# A minibinder against a Jatropha Bet v I family protein

The target is a Bet v I/major latex protein domain-containing protein from Jatropha curcas, and the sequence shown may be one domain of it.

Target sequence: MAALIRENEVATAISPEKMFKVFVLEDSIIIPKIIPVIKSIEIIEGNGGPGTIKKTTFVEGSEVKYVKNRIDAIDKDNFIHNYTTIEGALWSDTLEKISYEIKLVPASNGGSIAKSVSKYYAKGDAKIDEEQIKAGEQQILTMFKVIETYLLANPDAY

Starting binder, 89 residues: GKPEIEVEAKDVRSALALDVPEDAIVKFEIVVEKKDAKLLGAQLKLLQLMFSNKIKVKSYEEDGKVVFKVRPKKKFVKYVARQAGVKVN

Structure prediction before any mutation:
């Protein structure tokens, strides 16, 4: 299956340990407290390891009602989190799935570099519009910036 | 015309307390210190994106503070309040 591939890097002053805790290990507890549009993150299948499916539910009135993400790989020691969005994205009529491969690399200032490879898989012969991808990337980045801003303003919170 | 109830509230607490229809537009201001504006602005921007811009937000700086003018429907005021640090049950 051919995929459109996007690569991104985001530098942050947040340590790789805290980034992994907040976004991966304790996201179901932490993320809904920081991001008001996220009502819940729930494990609906599995135990937190590879094969686990997490459902993120957004509040009523949101354009995106929910997404389901399957954990493909998780490695706490190397800060690796690979997952696939398998259901619920706004453009699910043109995409079958989106896979993400994420690694957090320690930075010299005590922060992290989040390196990501995103693979967008079209349904059948559907054409993937790069402007739609950029819009989705803007939403993800905005969500990250909210969490980053919160953590920098509240260094002892988590 | 269409029923377009718009009311003004002094602040987020007053907006939460208003006895108005859930579809009414509630206009109010949130005033924060400059140091707090970055987080609130980012959170309000996310709300705008996720609600297809049905929550309108404008901001400007005044006397070393940042003023956010917001126009959510009454039913969404609680999500704005959570970002402003106001407890909602």
């Amino acid at each position: 299956m051919a995929a459109l591939i996007r690569e991104n890097e985001v530098a942050t002053a947040i340590s790789p340990e805290k980034m992994f805790k907040v976004f991966v290990l304790e996201d179901s507890i932490i993320i809904p407290k920081i991001i008001p549009v996220i009502k819940s993150i729930e494990i609906i299948e599995g135990n937190g390891g590879p094969g686990t499916i997490k459902k993120t539910t957004f509040v009523e009135g949101s354009e995106v009602k929910y997404v389901k993400n399957r954990i493909d790989a998780i490695d706490k020691d190397n800060f690796i989190h690979n997952y696939t969005t398998i259901e619920g994205a706004l453009w699910s009529d043109t995409l079958e799935k989106i896979s993400y491969e994420i690694k957090l690399v320690p930075a010299s200032n005590g922060g992290s570099i989040a390196k990501s490879v995103s693979k967008y898989y079209a349904k059948g012969d559907a054409k993937i519009d790069e402007e739609q991808i950029k819009a989705g990337e803007q939403q993800i980045l905005t969500m990250f910036k909210v969490i980053e801003t919160y953590l920098l303003a509240n260094p002892d919170a988590y | 015309g269409k029923p377009e109830i718009e009311v003004e509230a002094k602040d987020v607490r007053s907006a939460l307390a208003l006895d108005v229809p859930e579809d009414a537009i509630v206009k109010f201001e949130i005033v924060v210190e400059k140091k707090d504006a970055k987080l609130l602005g980012a959170q309000l921007k996310l709300l705008q994106l996720m609600f297809s811009n049905k929550i309108k937000v404008k901001s400007y700086e005044e006397d070393g503070k940042v003023v956010f003018k917001v126009r959510p429907k009454k039913k969404f005021v609680k999500y704005v309040a959570r970002q402003a640090g106001v407890k909602v049950n």

The site combines a largely nonpolar helical face of the target, including Thr142, Met143, Val146, Thr149 and Tyr150, with two neighbouring stretches, Ile34 to Val37 and Phe58 to Val64. The binder lays its second helix across these, supported by the following loop and its third helix. All structures and binding effects described here are computed, not measured. Each design is made from, and compared with, the current lead.

## The second helix and its adjoining loop

The first design makes Lys38Phe in the binder, where the lysine rests against target Thr149. For this variant, the predicted strength of binding shrinks. The phenylalanine finds no lasting contact, perhaps because a rigid ring cannot follow the surface as a flexible chain does.

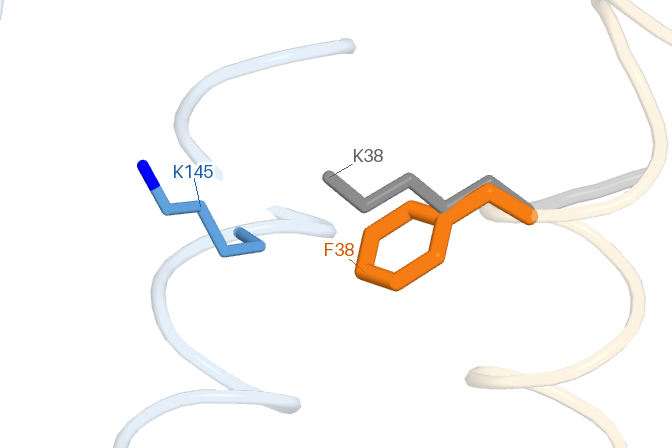
Lys38Phe near target Lys145, with the old binder laid onto the new pose, the old side chain gray, the new one orange and the target blue. Throughout, dashed lines are the polar contacts of just the one model drawn; some don't hold up in repeat predictions, and the text doesn't count them.

Met50Phe comes with Pro72Ala. Met50 touches target Val37 and Phe58 and makes a backbone hydrogen bond with Glu63, while Pro72 lies off the interface. The pair is modelled as affinity-enhancing and becomes the current lead. Phe50 keeps those contacts and adds target Val64, Gln139 and Met143, and binder Gln43, Leu47 and Lys54 also gain contacts. The ring plausibly fills a hydrophobic pocket more fully, although the two substitutions are not separated.

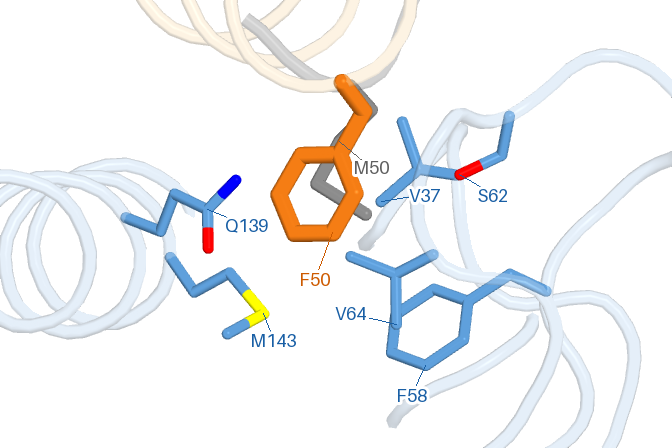
Met50Phe among target Val37, Phe58, Val64, Gln139 and Met143.

Leu39Ile and Ser52Tyr replace a leucine touching target Thr149 and Tyr150 and a serine beside Glu63. Predicted binding goes down. Ile39 loses Tyr150, binder Ala42 loses Val146, and Tyr52 gains no new partner for its extra bulk.

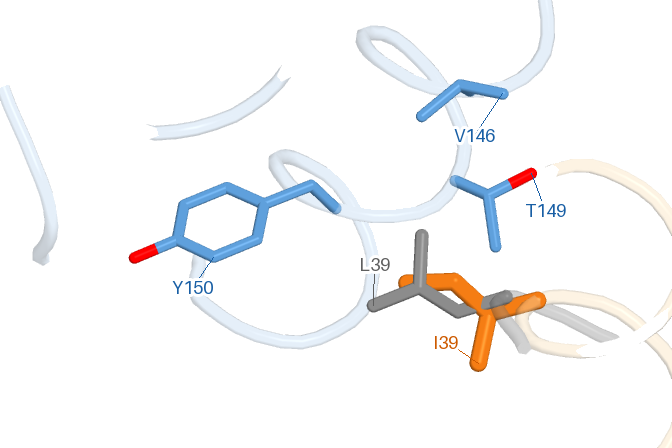
Leu39Ile beside target Val146, Thr149 and Tyr150.

Phe50Tyr and Phe51Gln alter the pocket ring and its neighbour, which lies over target Val59, Gly61 and Ser62. The computed strength of binding falls. Tyr50 loses Val64 and the backbone bond to Glu63, and Gln51 gives up Val59 while hydrogen-bonding to Ser62 and the Glu60 backbone. Binder Lys45 and Leu49 also shed contacts. The new polar bonds apparently fail to repay the lost packing.

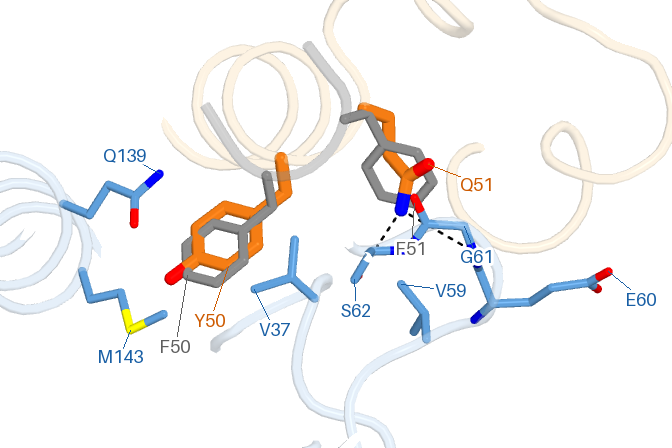
Phe50Tyr and Phe51Gln with target Val37, Val59 to Ser62, Gln139 and Met143.

Lys38Leu and Phe76Val change the binder's contacts with target Thr149 and Gly61, respectively. The combination is predicted to be about affinity-neutral, and the lead stands. Leu38 still reaches Thr149, suggesting that an aliphatic chain serves without the charge. Val76 leaves the target at little apparent cost.

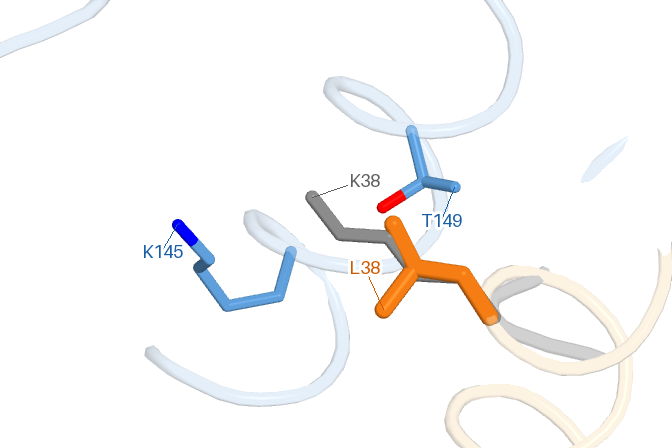
Lys38Leu near target Lys145 and Thr149.

Leu49Asn accompanies Tyr79Arg. The leucine lies against target Gln138, Gln139 and Thr142, and the tyrosine touches Val59 and hydrogen-bonds to the Glu60 backbone. Modelled binding goes down sharply. Asn49 only grazes Gln139, while Arg79 keeps Val59 but shifts its hydrogen bond to the Pro36 backbone. Binder Ala42, Lys45 and Leu46 each lose a contact, so the helix may be seated less well, through either substitution or both.

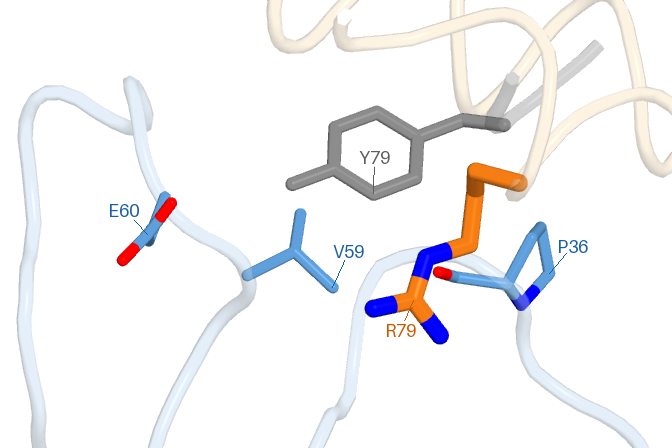
Tyr79Arg beside target Pro36, Val59 and Glu60.

Ser52Gly removes the small side chain next to target Glu63. The expected strength of binding persists, and the lead is unchanged. Gly52 scarcely meets Glu63, and binder Lys54 loses its salt bridge to that residue. Both interactions seem dispensable, as exposed polar contacts often are.

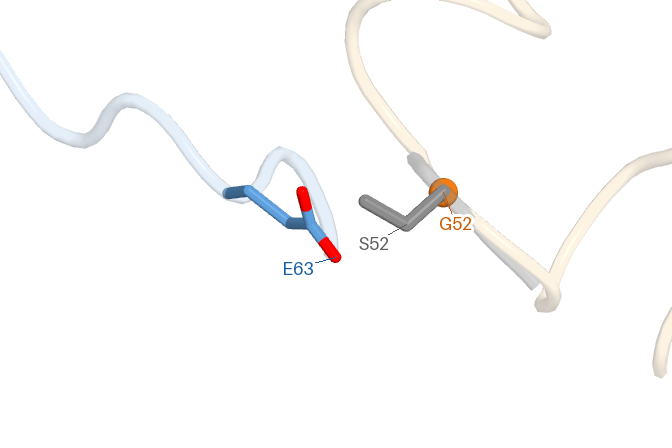
Ser52Gly next to target Glu63.

Leu39Ile now appears alone, at the position touching target Thr149 and Tyr150. It is computed to be affinity-reducing. Isoleucine again holds only Thr149. Branching close to the backbone probably suits this helical position poorly, so an isomer is no automatic replacement.

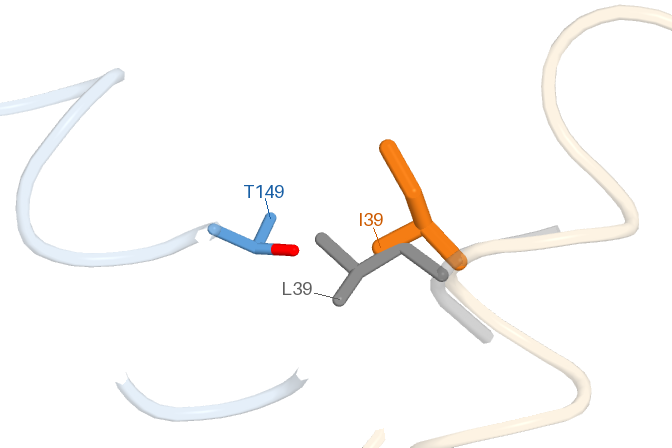
Leu39Ile near target Thr149, with the old binder laid onto the new pose.

## The scaffold behind the interface

Leu18Lys and Ile25Met change a binder loop and strand that have no lasting contact with the target. Predicted binding goes up, and this design becomes the current lead. Neither new residue reaches the target, but binder Lys75 gains a salt bridge with target Glu60. The effect may be indirect, and the contacts do not reveal which substitution matters.

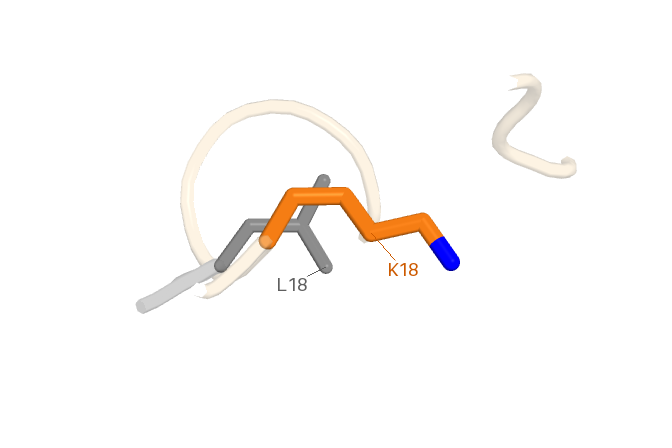
Leu18Lys, with no target residue close enough to be drawn.

## The target's loop and helical face

Phe51Tyr adds a hydroxyl to the binder ring covering target Val59, Gly61 and Ser62. For this variant, the modelled strength of binding shrinks greatly. Tyr51 keeps these partners and hydrogen-bonds to the Val59 backbone, but binder Phe50 loses Val64 and its backbone bond to Glu63, and Ser52 loses Glu63 too. Accommodating the hydroxyl may disturb the fit along the loop.

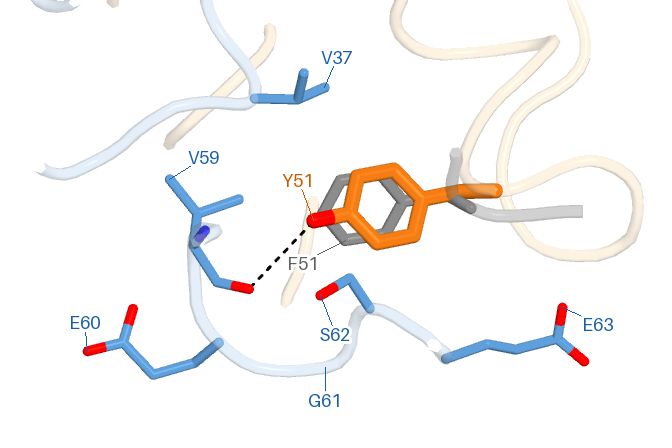
Phe51Tyr against target Val37 and Val59 to Glu63.

Ala42Leu enlarges a binder residue whose methyl group touches target Val146. It is predicted to be affinity-enhancing and is carried forward into the current lead. Leu42 retains Val146 and adds Lys145. The likely reason is that a helix-friendly hydrophobic chain fills spare room beside the valine and the lysine's aliphatic stem.

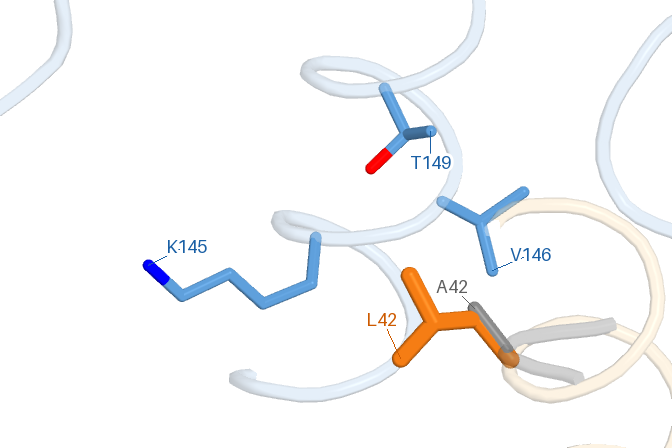
Ala42Leu beside target Lys145, Val146 and Thr149.

Phe51Glu comes with Lys54Ser. The ring spans target Val59 to Ser62, and the lysine bonds to the Gly61 backbone and pairs with Glu63. Computed binding stays roughly put, as does the lead. Glu51 hydrogen-bonds to Ser62 and the Glu63 backbone, despite the nearby like charge, and Ser54 leaves the target. Binder Phe50 loses the same contacts as with Tyr51, so those losses alone cannot explain that earlier drop. New bonds from binder Leu49 to Gln139 and Asn53 to Glu63 may compensate here.

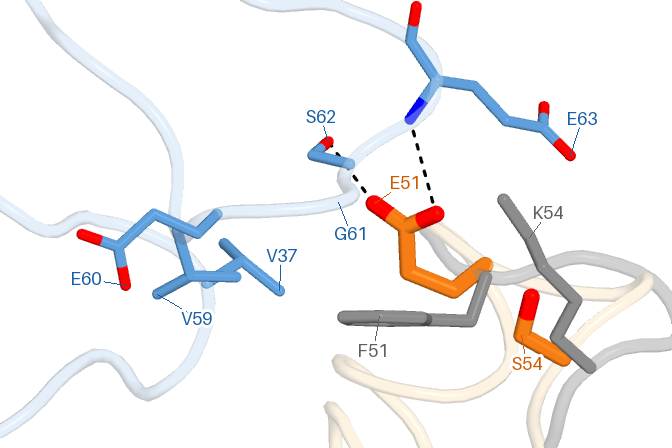
Phe51Glu and Lys54Ser with target Val37 and Val59 to Glu63.

## The Phe58 pocket and the flanking contacts

Phe50Val shortens the binder residue lodged among target Val37, Phe58, Val64 and Gln139. The predicted strength of binding declines. Val50 reaches only Val37 and lacks the backbone bond to Glu63. Hydrophobicity alone seems insufficient without the size to fill the pocket.

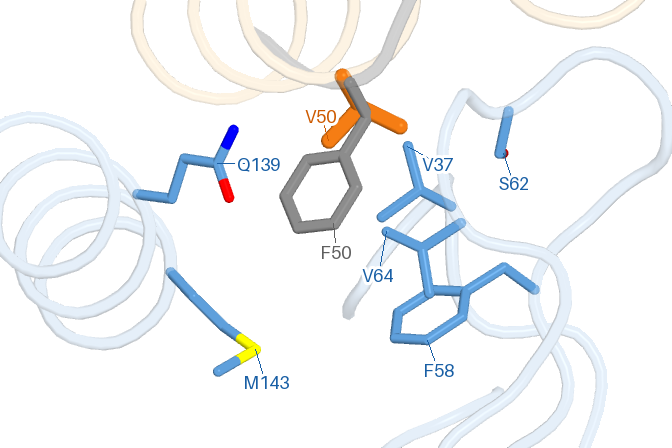
Phe50Val among target Val37, Phe58, Val64, Gln139 and Met143.

Leu39Arg puts a charge where the binder meets target Val146, Thr149 and Tyr150. It is modelled as roughly affinity-neutral and is not kept. Arg39 just brushes Thr149, and binder Lys38, Leu42 and Gln43 lose contacts, while Leu49 and Phe50 gain them. The contacts do not explain why arginine fares better than isoleucine, though its greater compatibility with a helix might.

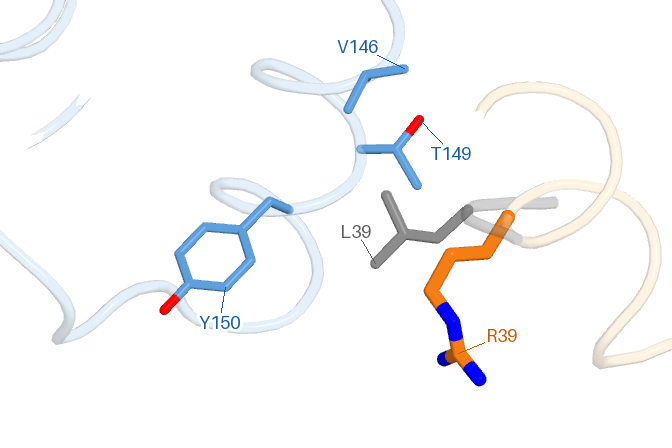
Leu39Arg beside target Val146, Thr149 and Tyr150.

Leu39Gln and Phe50Gln place amides at both that helical patch and the Phe58 pocket. Expected binding goes down steeply. Gln39 keeps Thr149 and bonds to the Tyr150 backbone but loses Val146. Gln50 bonds to Ser62 and Gln139 but loses Phe58 and Val64. Trading nonpolar packing for hydrogen bonds at both places appears costly, since amides must shed water to form them.

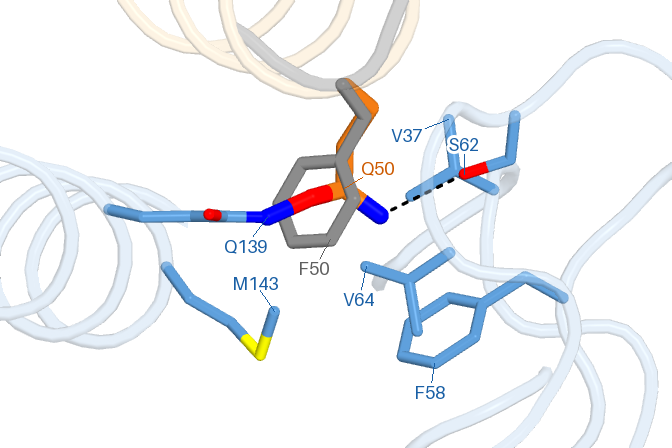
Phe50Gln among target Val37, Phe58, Ser62, Val64 and Gln139.

Leu39Phe and Phe50His bring different rings to the same two sites. The computed strength of binding holds about level, leaving the lead in place. Phe39 keeps all the leucine's partners. His50 retains target Val37 and Phe58 and hydrogen-bonds to Ser62, though it loses Val64, Gln139 and the Glu63 bond. A flat ring may preserve enough of the fit, unless Phe39 is masking a cost.

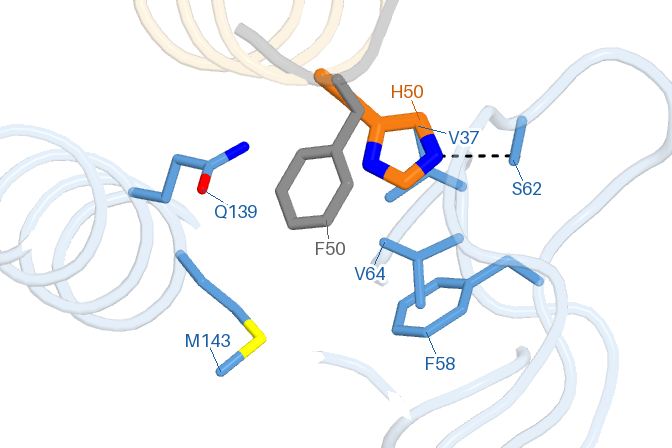
Phe50His among target Val37, Phe58, Ser62 and Val64.

Gln43Leu accompanies Phe50Met, which returns the pocket residue to its starting identity. Gln43 touches target Pro36 and Val146 and hydrogen-bonds to the Ile34 backbone. The pair is predicted to be affinity-reducing. Leu43 keeps the packing without the bond, and Met50 loses Val64 and the Glu63 bond. This agrees with a preference for a ring at position 50, but does not isolate it.

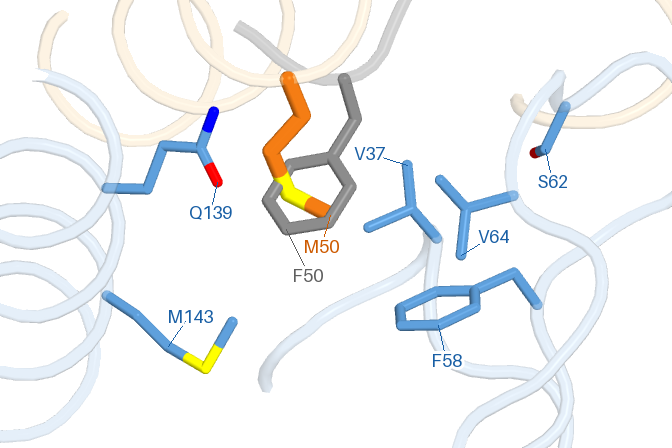
Phe50Met among target Val37, Phe58, Val64, Gln139 and Met143.

Gln43Asp and Leu47Ile alter two binder residues that both touch target Pro36. Modelled binding stays much the same, and neither is kept. Both retain Pro36, but the shorter Asp43 loses Val146 and the Ile34 bond, suggesting that this bond is not essential.

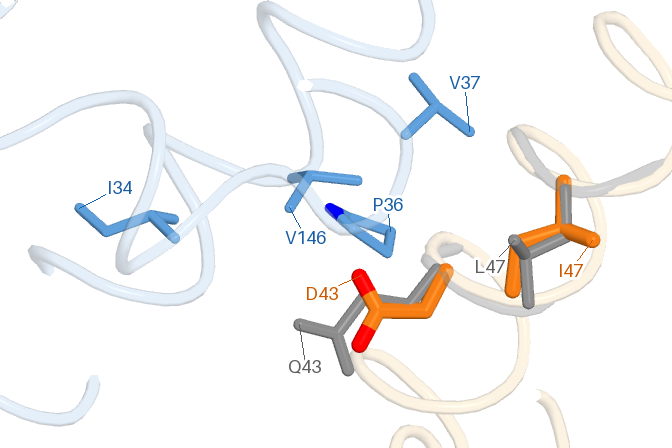
Gln43Asp and Leu47Ile near target Ile34, Pro36, Val37 and Val146.

## The interface as a whole

The best design carries Leu18Lys, Ile25Met, Ala42Leu, Met50Phe and Pro72Ala. It is predicted to bind far better than the starting binder, with a confidently modelled interface.

Its sequence: GKPEIEVEAKDVRSALAKDVPEDAMVKFEIVVEKKDAKLLGLQLKLLQLFFSNKIKVKSYEEDGKVVFKVRAKKKFVKYVARQAGVKVN

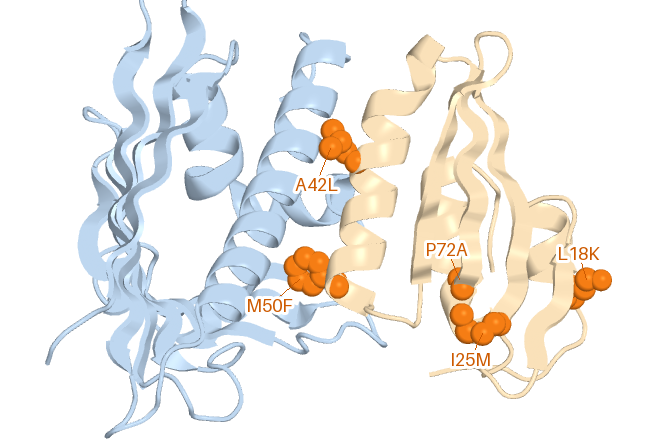
The final complex, with the target pale blue, the binder pale orange and side chains that differ from the start shown as orange spheres.

The predictions favor a binder helix with well-fitted nonpolar side chains. Position 50 does best with phenylalanine among target Val37, Phe58 and Val64, and position 42 with leucine against Lys145 and Val146. Binder Leu46, never varied, sits centrally against target Ile35 to Val37, Thr142 and Met143. Phe51 suits the target's Val59 to Ser62 loop, although glutamate is tolerated alongside Lys54Ser. Binder Leu49 and Tyr79 are worth keeping, on the evidence of their joint replacement. Position 39 accepts leucine or arginine, and phenylalanine alongside His50, while position 38 suits lysine or probably leucine.

The predictions disfavor phenylalanine at 38, isoleucine at 39, valine at 50 and tyrosine at 51. They also argue against giving up packing merely to add hydrogen bonds, as in the designs with glutamine at 50 or 51.